User: How can a helical binder cover a site where nonpolar strand residues lie among glycine-containing loops, backbone polar groups and charged side chains? The target is the bacterial ribosome-associated heat shock protein Hsp15.

Target sequence: MSGGDDITLADPGDAADMAKGRLRLDKWLWYARFLKTRSQAAKLASSGSVRLGGAPVAKASHMVKVGDVLTFPLGPYVRVIKIKALAARRGPAPEAQALYDDLDPPSPEGKMARG

Starting 72-residue minibinder: SAEEEERMLNIFSYLMDLYYEAERRLAALGEEEEEEARRLRIMRANIMRIFRRLYGDEIERYMRLYLRRKAQ

The two are predicted to dock like this:
């Protein structure tokens, strides 16, 4: 199952991390659908452009937890995201959106123009 | 709390750094770079909105803390 839905099976390693209350930053970003591919998520997470509670993150493997606040650029926007939940798979969009609170969502005009 | 204030100041500082970077890049762009200029102006406006939403009437206080930190 993939293609248009881009849904994956649960990763046992990520499930184990999740059970310990933590998950790699790059995996979380991908599961939350901020980026289309794992490679793009890893690139963002290791770019030096992601802040965790305002502190820079240097490694894509940096562990995050519920309650962490992420600040990072994405396209023309800076995103401020509070982690509400962890995940072990890339699920459908509503599942992904349930993983976080967006403290300053992008402009509605852009989304409405897409229809 | 002191921990929450530190977190908020770190976020404020990062947003200020991004804002100044966008300003510097805008000043350096030529006429033929209108698309990039548009993107940078959108980012500046987005950051200003975040300042208002996250800090509200505390903006001046965090600006002072930020400047004090920079002076050190």
């Amino acid at each position: 199952m993939s293609g248009g839905d881009d849904i994956t099976l649960a990763d046992p390693g990520d499930a184990a991390d999740m059970a310990k209350g933590r998950l790699r930053l790059d995996k979380w970003l991908w599961y939350a659908r901020f980026l289309k591919t794992r490679s793009q998520a890893a690139k963002l997470a290791s770019s030096g452009s992601v802040r965790l509670g305002g502190a820079p993150v240097a490694k894509a493997s940096h562990m995050v937890k519920v309650g962490d606040v992420l600040t990072f650029p994405l396209g023309p926007y800076v995103r401020v995201i509070k982690i509400k939940a962890l995940a072990a798979r890339r699920g459908p969009a509503p599942e992904a959106q349930a993983l976080y609170d967006d403290l300053d969502p992008p402009s509605p005009e852009g989304k409405m123009a897409r229809g | 709390s002191a921990e929450e204030e530190e977190r908020m100041l770190n976020i404020f500082s990062y947003l200020m750094d991004l804002y100044y970077e966008a300003e510097r890049r805008l000043a350096a762009l030529g006429e033929e770079e209108e698309e990039e200029a548009r993107r940078l102006r959108i980012m500046r406006a987005n950051i200003m909105r975040i300042f208002r939403r996250l800090y509200g009437d505390e903006i001046e206080r965090y600006m002072r803390l930020y400047l004090r930190r920079k002076a050190q």

Expert: It combines packing with polar contacts. On binder helix 1, Y14 hydrogen-bonds to the backbone of target S49. Binder L18, with I47 and I50 from helix 2, gathers around target V78, while binder N46 and R49 engage target D104. All structures and binding effects here come from computation rather than measurement.

User: Do N10->F, Y14->L and R53->D bring about stronger binding than the start?

Expert: No, predicted binding weakens. Originally, binder N10 touches target G54, while Y14 and R53 hydrogen-bond to the target backbone at S49 and L103. Losing those side-chain donors may matter, but this candidate has no reliable pose to confirm it.

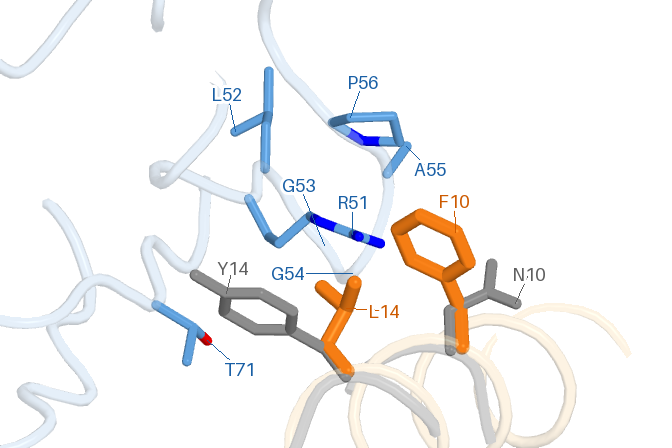
Y14->L and N10->F are overlaid on the earlier pose near target R51, G54 and T71, with old side chains gray, new ones orange and target residues blue. In every panel, a dashed line is a polar contact in that particular model; the text counts only contacts that most of the models share.

User: Is M48->E bad news for binding?

Expert: No, good news: predicted binding rises, making this the best design so far. Neither side chain at this helix 2 position steadily touches the target, so contacts don't explain the gain.

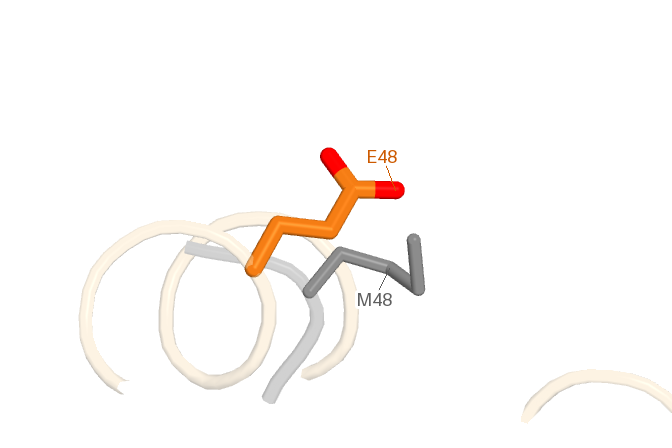
M48->E is shown with no target residue close enough to draw.

User: What would you expect from adding L15->M?

Expert: Expect weaker binding, so L15 stays. On helix 1, leucine grazes target T71 and V78, whereas methionine rests against V78. That fuller contact leaves the loss unexplained.

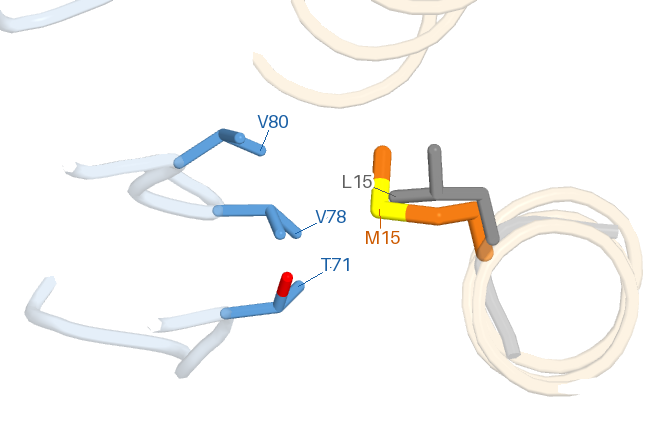
L15->M appears beside target T71, V78 and V80.

User: Is the candidate with M43->S and R53->Y a stronger binder?

Expert: No, it's predicted to be far weaker. In the best design so far, M43 meets target V78, and R53 bonds to target L103's backbone and pairs with D104. No dependable pose emerges, but serine offers less nonpolar surface and tyrosine lacks the charge, so either could contribute.

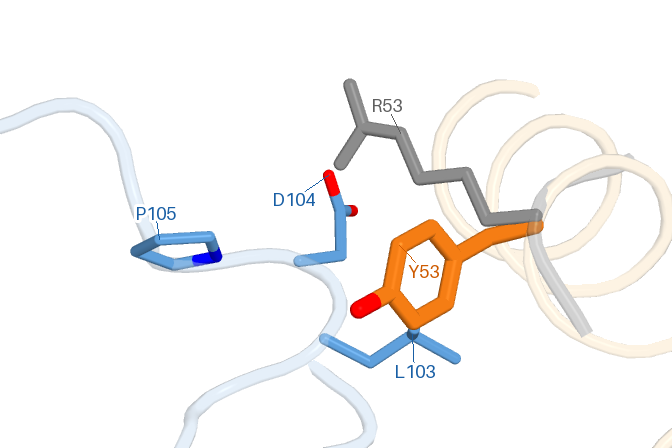
R53->Y is overlaid on the earlier pose near target L103, D104 and P105.

User: If the binder carried L15->R and I50->V, would binding get stronger?

Expert: No, modelled binding would weaken sharply. Binder L15 skirts target T71 and V78, and I50 sits against V78, V80 and L103. Adding charge and trimming a side chain may both suit this nonpolar patch poorly, though the new arrangement is uncertain.

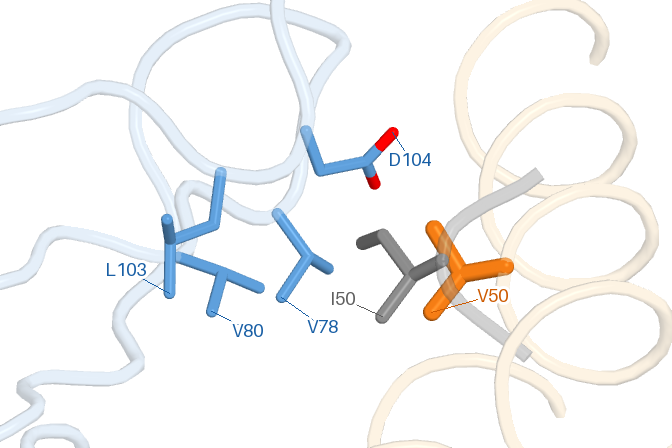
I50->V is shown with target V78, V80, L103 and D104.

User: Would L54->H help or hurt?

Expert: It's predicted to hurt badly. L54 on helix 2 leans against target L103, and histidine yields no trustworthy pose. This lone substitution suggests that a polar ring is a poor replacement for leucine-to-leucine packing.

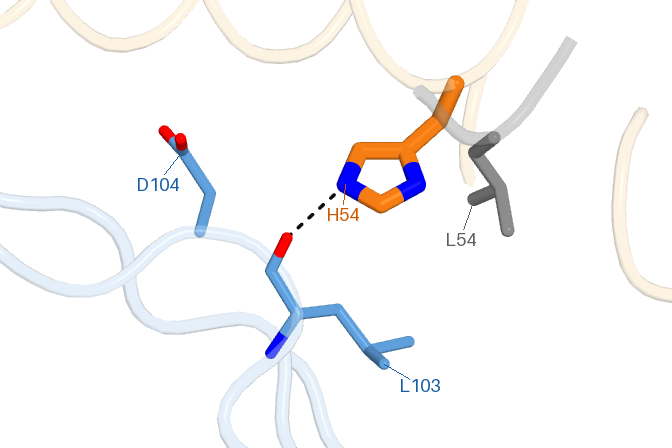
L54->H appears near target L103 and D104.

User: Does I50->M give stronger binding than the best design so far?

Expert: No, computed binding weakens. Methionine keeps target V78 and V80 but trades L103 for D104. The binder shifts, rearranging helix 1 contacts and breaking the hydrogen bond from its N46 to target V78's backbone. Branched isoleucine may hold the helix in position better than flexible methionine.

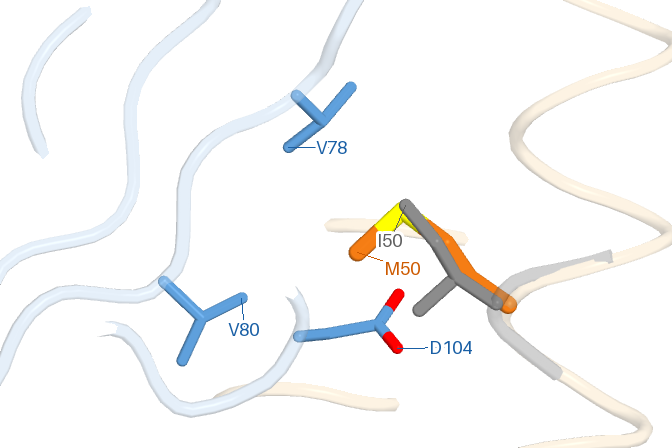
I50->M is shown near target V78, V80 and D104, with the old binder overlaid on the new pose.

User: Are Y20->E, E23->S and R44->M bad news?

Expert: No, predicted binding rises, and all three carry forward. These positions on helices 1 and 2 make no lasting target contact before or after, so the cause is unclear and none earns individual credit.

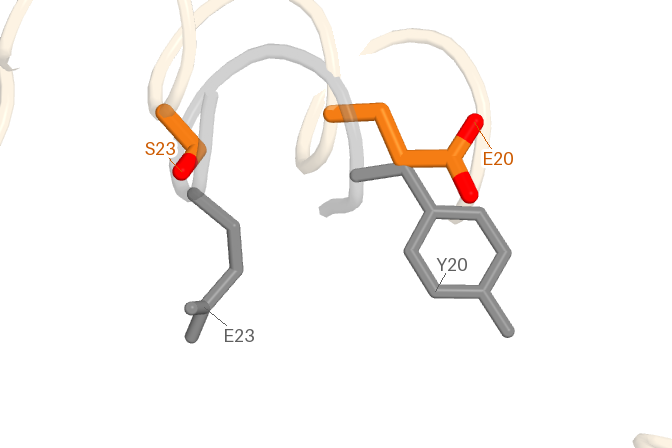
Y20->E and E23->S are shown with no target residue in drawing range.

User: What would you expect from R7->M, L15->M and R39->M?

Expert: Expect stronger binding; this becomes the best design so far. Where binder R7 on helix 1 only brushes target G53, M7 settles against G53 and V69. Binder M15 meets target V78, and position 39 on helix 2 keeps target P76, although binder I11, R49 and I50 each lose some packing. M7's nonpolar reach is a plausible but unproven explanation, given that L15->M alone fares worse.

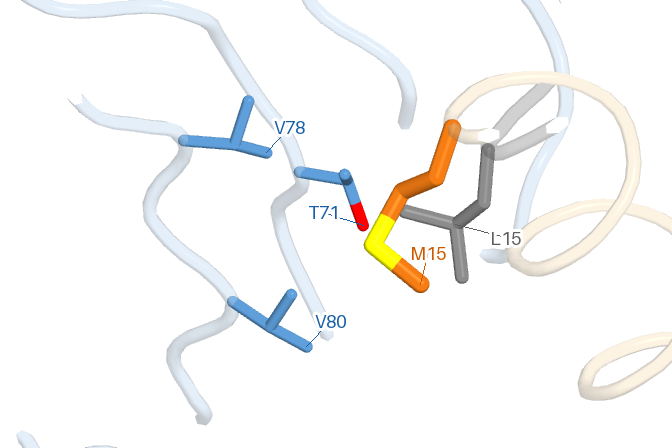
L15->M is drawn against target T71, V78 and V80.

User: Is the M15->V, L18->V and R53->Y candidate stronger?

Expert: No, it's a much weaker binder in the predictions. Beforehand, binder M15 and L18 cover target V78, and R53 touches target D104. Valines may be too short, and tyrosine removes a complementary charge, but there is no credible pose to check.

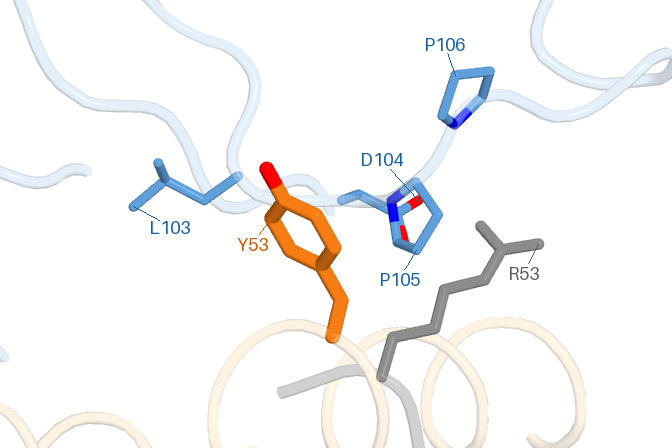
R53->Y appears with target L103, D104, P105 and P106.

User: If the binder carried L40->A and I59->V, would binding strengthen?

Expert: Yes, it's predicted to strengthen, and both are kept. Neither position, on helices 2 and 3 respectively, holds a target contact before or after. Binder M43 gains packing against target Y77, so the benefit may be indirect.

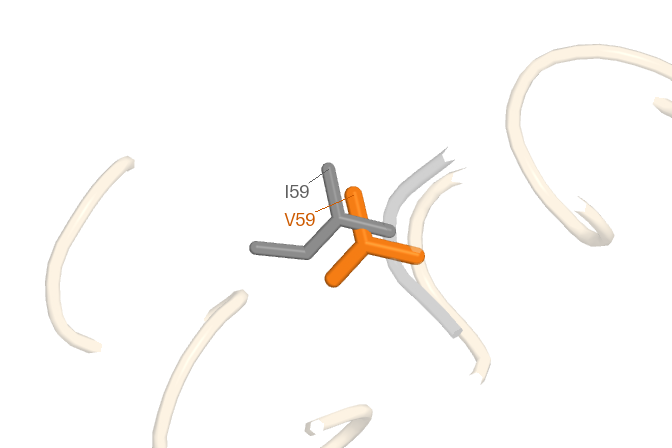
I59->V is shown without any target residue near enough to draw.

User: Would M7->D, L18->W and M43->I help or hurt?

Expert: They're expected to hurt greatly. Binder M7 contacts target G53 and V69, L18 meets V78, and M43 spans P76 to V78, with a backbone hydrogen bond to P76. Charge, bulk and branching could each disrupt that fit; the candidate's placement is unresolved.

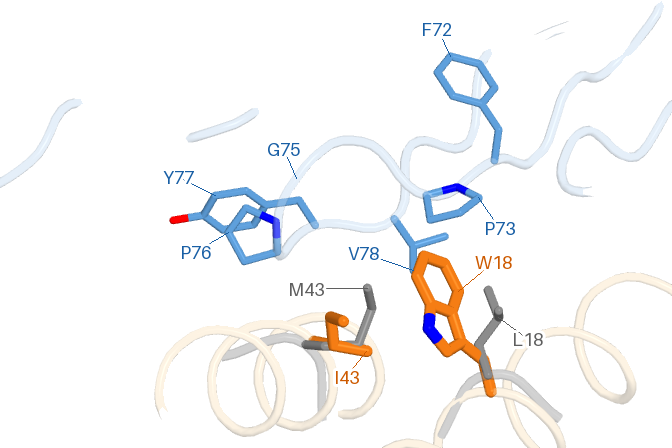
L18->W and M43->I are overlaid on the earlier pose near target P73, P76, Y77 and V78.

User: Does L54->F bring about stronger binding?

Expert: No, modelled binding weakens. Leucine touches target V80 and L103, while phenylalanine keeps only L103, and binder L18 loses target V78. Alongside the histidine result, this suggests that shape matters here as well as nonpolar character.

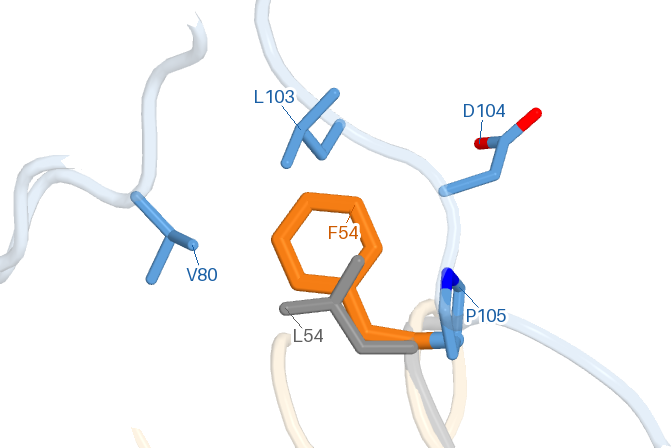
L54->F is shown near target V80 and L103, with the old binder overlaid on the new pose.

User: Are E6->R, M15->L and M39->E bad news?

Expert: No, the predicted news is neutral, and they aren't adopted. Binder position 6 on helix 1 still lacks a steady partner, while 15 and 39 retain target V78 and P76 respectively. These positions may tolerate some variation, though opposing effects could cancel.

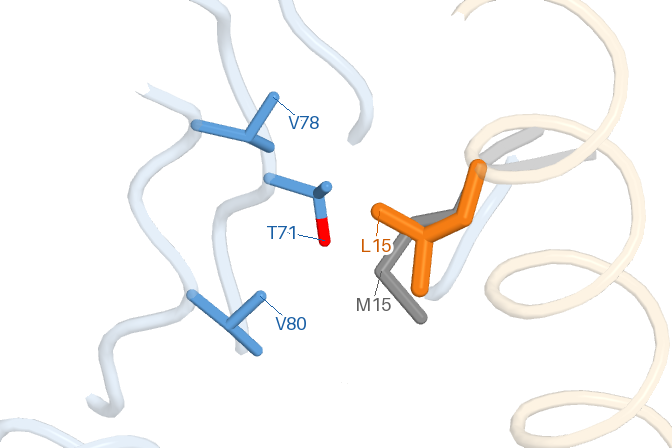
M15->L appears beside target T71, V78 and V80.

User: What would you expect from M7->E, M15->F and R53->Y?

Expert: Expect far weaker binding. The binder docks differently: position 7 leaves target G53 and V69 for P92 and P94, 15 leaves V78 for E95, and 53 exchanges its D104 salt bridge for Q97 and A98. Together, the substitutions seem to spoil the original fit.

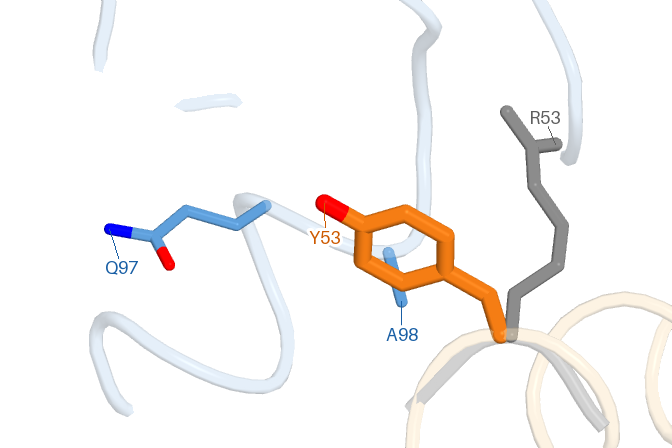
R53->Y is shown near target Q97 and A98, with the old binder overlaid on the new pose.

User: Is the M39->R, N46->T and R53->F candidate stronger?

Expert: No, it's computed to be weaker. Binder position 39 keeps target P76, but T46 only skims target Y77 and V78, losing asparagine's hydrogen bonds to V78 and D104. Binder F53 lies against target P105, S107 and P108 instead of pairing with D104, and binder M15 and L54 lose contacts. The new packing apparently cannot repay those losses.

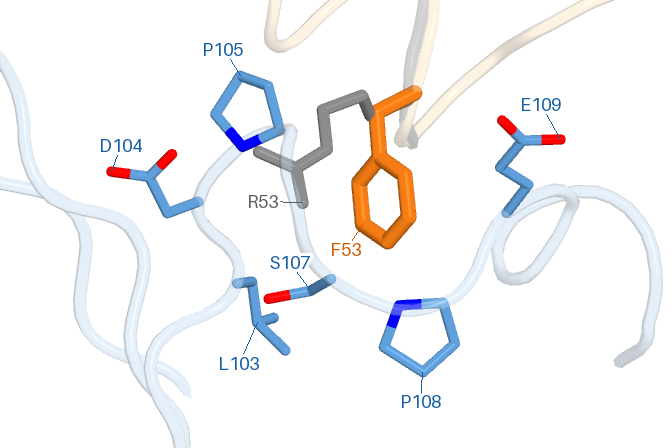
R53->F is shown near target D104, P105, S107 and P108, with the old binder overlaid on the new pose.

User: If the binder carried M7->R, M39->E and M43->F, would binding strengthen?

Expert: No, predicted binding would fall steeply. Binder F43 adds target P73 and I11 regains G53, but position 7 loses V69, L18 loses V78, and both E39 and I42 lose P76. The ring may displace its neighbours, although its effect isn't isolated.

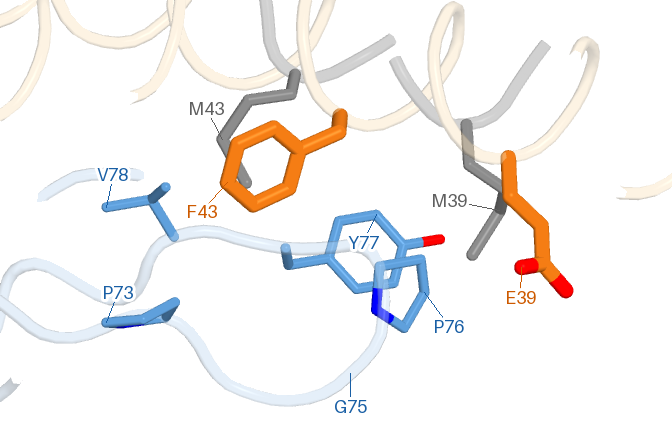
M43->F and M39->E appear with target P73, P76, Y77 and V78.

User: Which design comes out best overall?

Expert: The one carrying R7->M, L15->M, Y20->E, E23->S, R39->M, L40->A, R44->M, M48->E and I59->V. It has a confidently modelled interface and is predicted to bind far better than the start.

Its sequence: SAEEEEMMLNIFSYMMDLYEEASRRLAALGEEEEEEARMARIMMANIERIFRRLYGDEVERYMRLYLRRKAQ

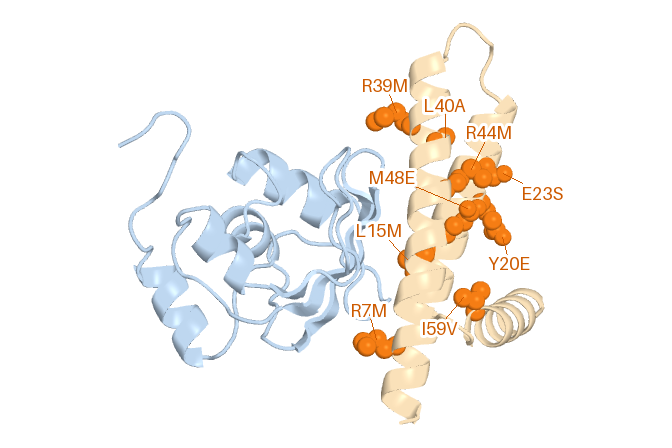
The final complex shows the target in pale blue and the binder in pale orange, with side chains that differ from the start as orange spheres.

User: What does this target want from a binder?

Expert: The predictions favor well-fitted nonpolar side chains over target P76 to V80 and L103: binder L18, I42, M43, I47, I50 and L54, with methionine or leucine at 15. Single substitutions support I50 and L54 most directly. Binder M7 extends the packing to target V69.

The favored polar arrangement keeps binder Y14 bonded to target S49's backbone, N46 to V78's backbone and D104, and R49 and R53 paired with D104. Every candidate replacing binder R53 fares worse, though always alongside other substitutions.

The predictions argue against histidine or phenylalanine at 54, methionine at 50 and, less directly, reshaping 18 or 43. They favor preserving this core while varying positions outside the contact surface, where several gains arise without a clear explanation.